Antibody side-chain swaps against a Clostridium GRAM domain-containing protein

The starting design is an antibody Fv that sits mainly on a helical stretch of its target, a GRAM domain-containing protein from Clostridium.

Target: MNKIDIDKGEKIILWSQGSLWVRDSWRQGYFFLTSRRIVFNNVAKKTLEIKLNNIIKLGIEKRVWILGIRIRQLCIDFEDEQGNKRAFIALGKPKTWSSAIKDSMTLSIAERGIFNGTDSESADNTY

Starting design: VH: EVQLQQSGAELVKPGASVKLSCKASGYTFTDYIMHWVKQRPGQGLEWIGLINPVFGRTYYNEKFKTRATLTVDKSSSTAYMQLSSLTSEDSAVYYCARSGFSPKRPAMDVWGTGTTVTVSS VL: QIVLTQSPALMAASPGEKVTITCSVSSSVSRSFLHWYQQKSETSPKPWIYGTSNLASGVPIRFSGSGSGTSYSLTISSLEAEDAATYYCQQIGSGAYTFGGGTKLEIK

Heavy-chain CDR-H1 and CDR-H2 line the target helix from S99 to I109. CDR-H3 reaches across to target N54, I55, I56 and E79, while the light chain meets the loop at target R112 and G113. Numbering is sequential along each chain, not by an antibody scheme.

All structures and binding changes here are computed predictions, not measurements. Each mutant is compared with the template, the best design so far.

1. Q: Heavy-chain G100, in CDR-H3, has no lasting contact with the target. What does G100P do? A: The mutant ranks higher and becomes the template. Proline makes no lasting contact either, but others rearrange. Heavy-chain P103 gains target N53, heavy-chain K104 gains target I56, and heavy-chain Y59 moves from target I109 to A110. Heavy-chain R57 leaves target T106, and heavy-chain N52 loses its hydrogen bond to the target K102 backbone. Proline may help by stiffening the loop.

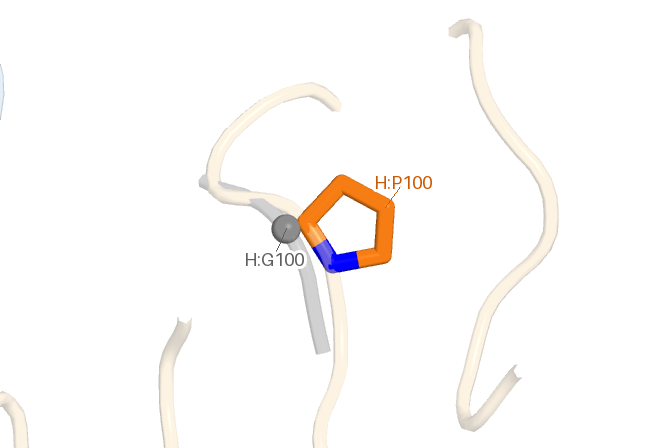
Heavy-chain G100P, with the old residue gray and the new one orange; target residues, blue in close-ups, are too distant to appear here. These views use one predicted model apiece and draw its polar contacts as dashes; the description keeps to bonds found in a majority of the models.

2. Q: Heavy-chain I33, in CDR-H1, rests against target T106. How does I33N fare? A: This swap is computed to be favorable and joins P100 in the template. Asparagine hydrogen-bonds to T106, and heavy-chain N52 regains its bond to the target K102 backbone. The threonine hydroxyl probably prefers a polar partner to a hydrocarbon.

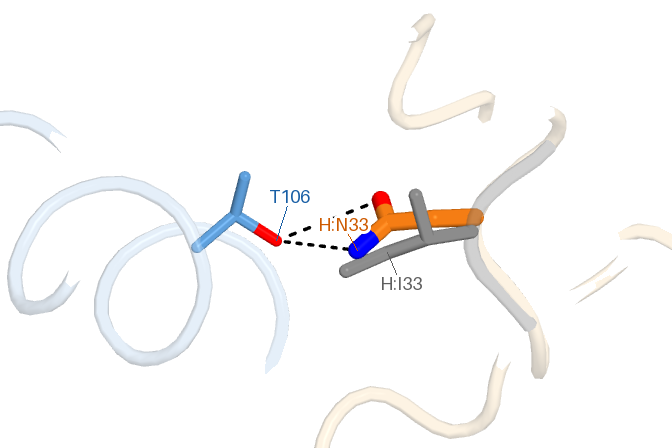
Heavy-chain I33N beside target T106.

3. Q: Light-chain S94, in CDR-L3, shares a backbone-to-backbone hydrogen bond with target R112. What follows from S94G? A: The ranking is about level, so the template stays. Glycine loses that bond and only grazes target G113 and I114, suggesting that the bond contributes little.

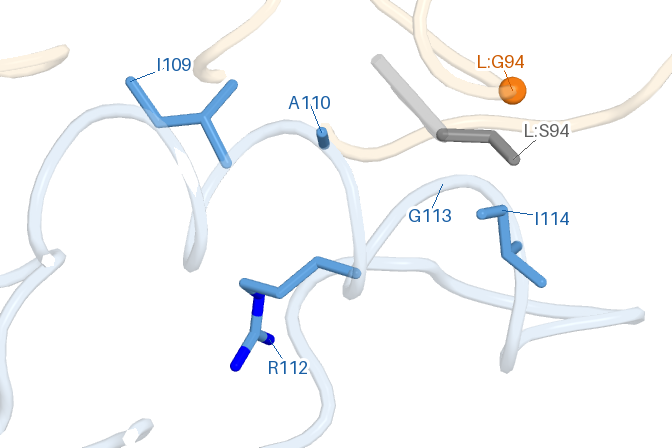
Light-chain S94G with target I109, A110, R112, G113 and I114.

4. Q: Heavy-chain P103, in CDR-H3, lies against target N53. Where does P103Y rank? A: About even with the template, which is kept. Tyrosine retains N53, adds target I109 and hydrogen-bonds to the target M105 backbone, while heavy-chain R105 loses target I56. Gains and losses may cancel.

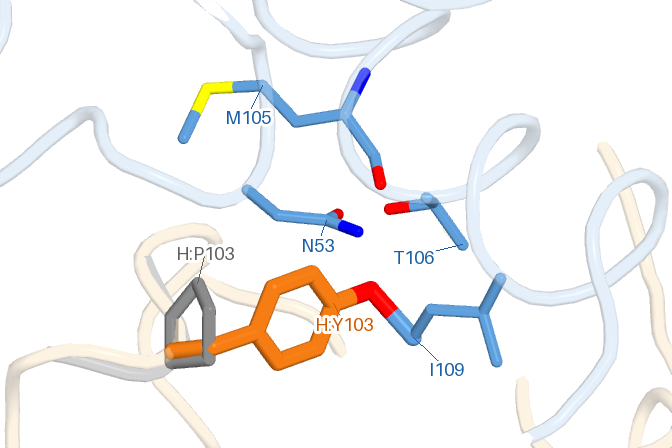
Heavy-chain P103Y with target N53, M105, T106 and I109.

5. Q: Light-chain S32, in CDR-L1, makes no consistent target contact. What about S32H? A: The swap is computed to be neutral and is left behind. The pose shifts, but histidine finds no regular partner either, probably because it is too far from the target.

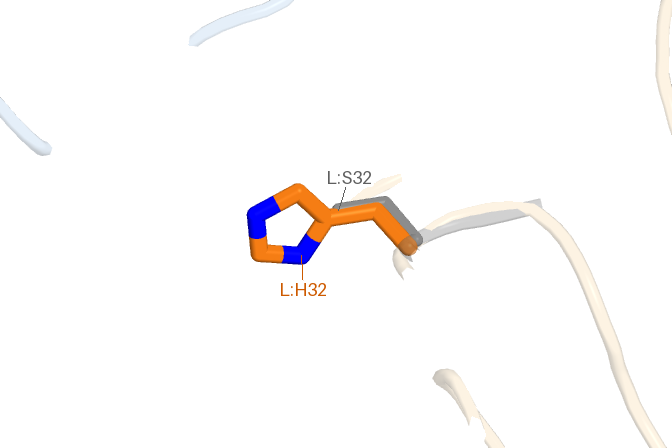
Light-chain S32H, with the old binder overlaid on the new pose and no target residue near enough to draw.

6. Q: Heavy-chain N52, in CDR-H2, hydrogen-bonds to target T106 and the target K102 backbone. What is the effect of N52D? A: The mutant ranks far lower and is dropped. Its pose cannot be predicted reliably, so any explanation is tentative. Aspartate lacks asparagine's hydrogen-bond donor and would bring negative charge close to target D103.

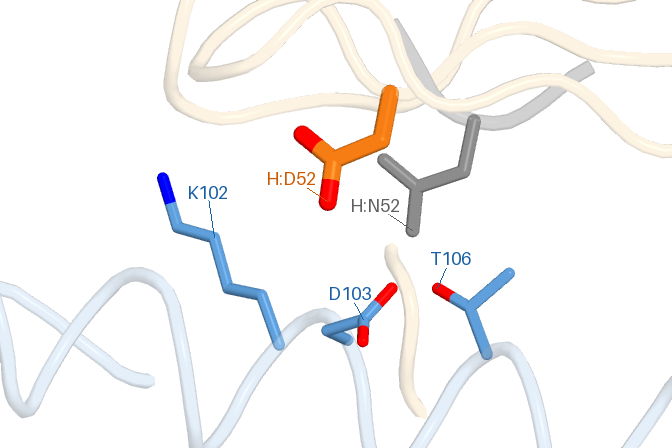
Heavy-chain N52D with target K102, D103 and T106.

7. Q: Heavy-chain V54, also in CDR-H2, nestles against target S99 and K102. How does V54R compare? A: It is computed to be strongly unfavorable, and valine stays. The model finds no dependable placement for this mutant. A long, positive side chain might crowd the helix and repel K102.

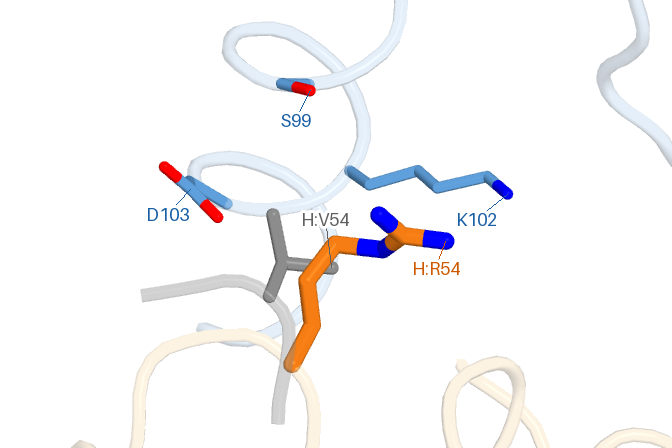
Heavy-chain V54R with target S99, K102 and D103.

8. Q: Back at light-chain S94, whose backbone bonds to target R112, what does S94R bring? A: No appreciable change in rank, and serine remains. Arginine gives up the bond and merely brushes target A110 and I114. As with glycine, this side chain seems to matter little.

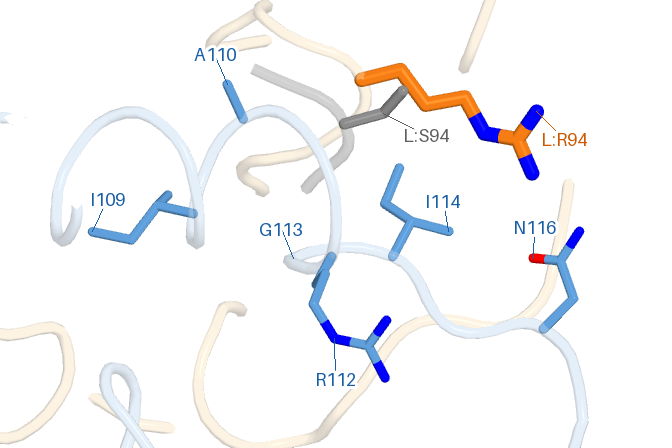
Light-chain S94R with target I109, A110, R112, G113, I114 and N116.

9. Q: Heavy-chain N33 hydrogen-bonds to target T106. What happens with N33L? A: This mutant ranks much lower, so asparagine is retained. Leucine touches T106 without a hydrogen bond, and heavy-chain P103 loses target N53. Both leucine and isoleucine trail asparagine, which suggests that a polar partner matters here.

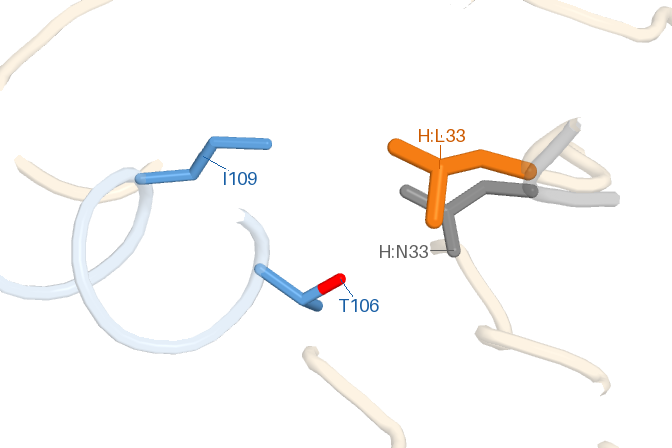
Heavy-chain N33L with target T106 and I109.

10. Q: Heavy-chain D31, in CDR-H1, forms a salt bridge with target K102. How does D31Y do? A: The swap is computed to be unfavorable and is discarded. Tyrosine leans on K102, and light-chain F33 and I92 pick up target I109. The added packing apparently cannot replace the charge pair.

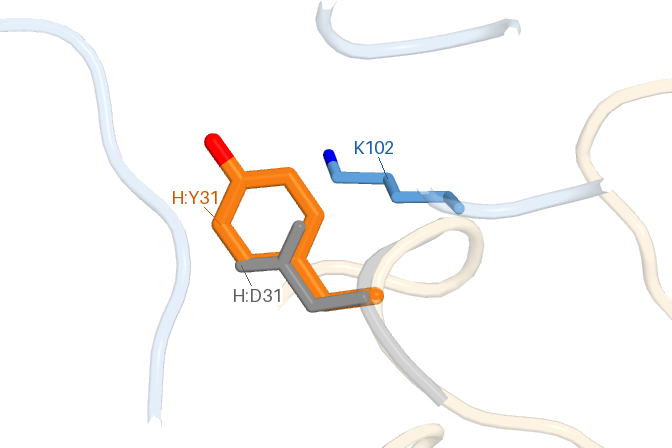
Heavy-chain D31Y beside target K102.

11. Q: Heavy-chain R105, in CDR-H3, sits against target I56. Where does R105M land? A: It ranks roughly alongside the template, which stands. Methionine hardly reaches I56, so neither that contact nor the positive charge appears essential.

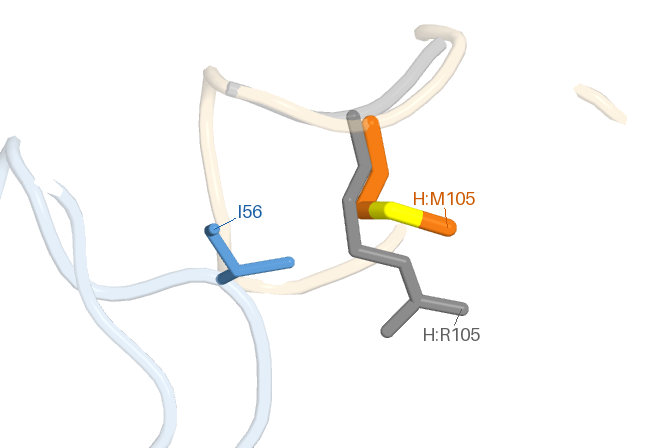
Heavy-chain R105M beside target I56.

12. Q: Heavy-chain P103 touches target N53. What comes of P103Q? A: The computed effect is about neutral, and proline stays. The pose moves, and glutamine meets target I109 instead. Heavy-chain L50 and Y59 gain target F115, light-chain I92 gains target I114, and heavy-chain R105 loses target I56. As with tyrosine, the contacts seem to be traded without net benefit.

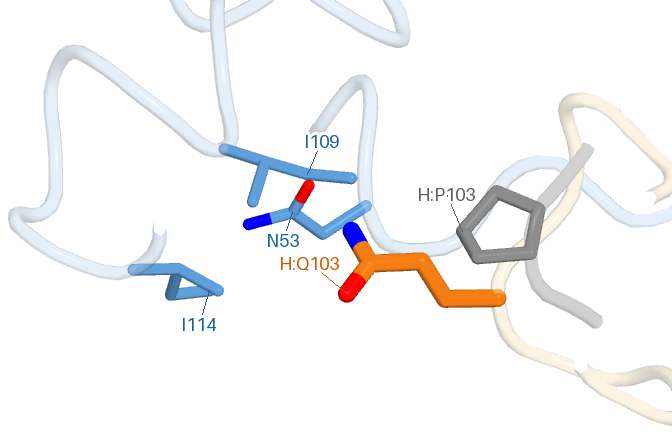
Heavy-chain P103Q with target N53, I109 and I114.

13. Q: Heavy-chain F55, in CDR-H2, covers target S99 and D103. What is the result of F55V? A: The mutant ranks lower and is set aside. Valine reaches only D103, and heavy-chain N52 loses its bond to the target K102 backbone. The broader ring probably spans the helical turn better and steadies the loop.

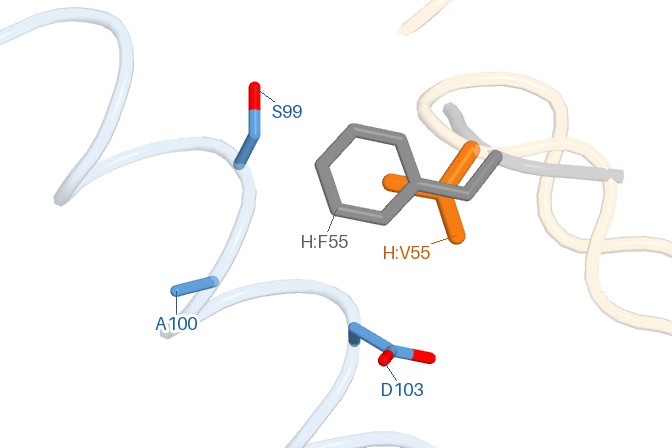
Heavy-chain F55V with target S99, A100 and D103.

14. Q: Light-chain S94 has its backbone bond to target R112. How does S94N turn out? A: The rank is essentially unchanged, and the template is kept. In a shifted pose, asparagine only skims target G113, I114 and F115. Three quite different replacements lose the bond at no clear cost, so this position looks tolerant.

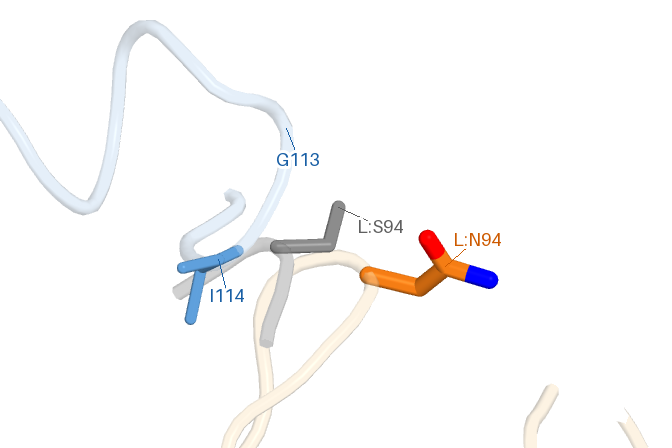
Light-chain S94N with target G113 and I114, the old binder overlaid on the new pose.

The best design carries heavy-chain G100P and I33N. It ranks far higher than the start, and its interface is predicted with confidence.

Final design: VH: EVQLQQSGAELVKPGASVKLSCKASGYTFTDYNMHWVKQRPGQGLEWIGLINPVFGRTYYNEKFKTRATLTVDKSSSTAYMQLSSLTSEDSAVYYCARSPFSPKRPAMDVWGTGTTVTVSS VL: QIVLTQSPALMAASPGEKVTITCSVSSSVSRSFLHWYQQKSETSPKPWIYGTSNLASGVPIRFSGSGSGTSYSLTISSLEAEDAATYYCQQIGSGAYTFGGGTKLEIK

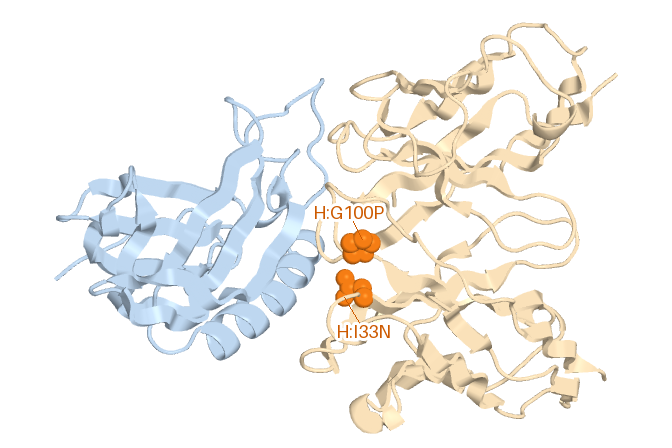
The whole final complex, with the target pale blue, the binder pale orange and the changed side chains as orange spheres.

The predictions favor a close chemical match to the target helix from S99 to T106. On the heavy chain, that means asparagines at 33 and 52 for hydrogen bonds to target T106, an acid at 31 for target K102, a compact side chain at 54 and a broad ring at 55. Proline at heavy-chain 100 is preferred to glycine, perhaps for loop shape. Salt bridges from heavy-chain R57 to target D103 and from heavy-chain K104 to target E79 also appear, though neither residue is swapped.

Heavy-chain 103 and 105 and light-chain 32 and 94 accept the swaps tried without predicted gain. The changes to avoid, by these predictions, lie on the heavy chain facing the helix: aliphatic side chains at 33, aspartate at 52, arginine at 54, a smaller side chain at 55 and loss of the charge at 31.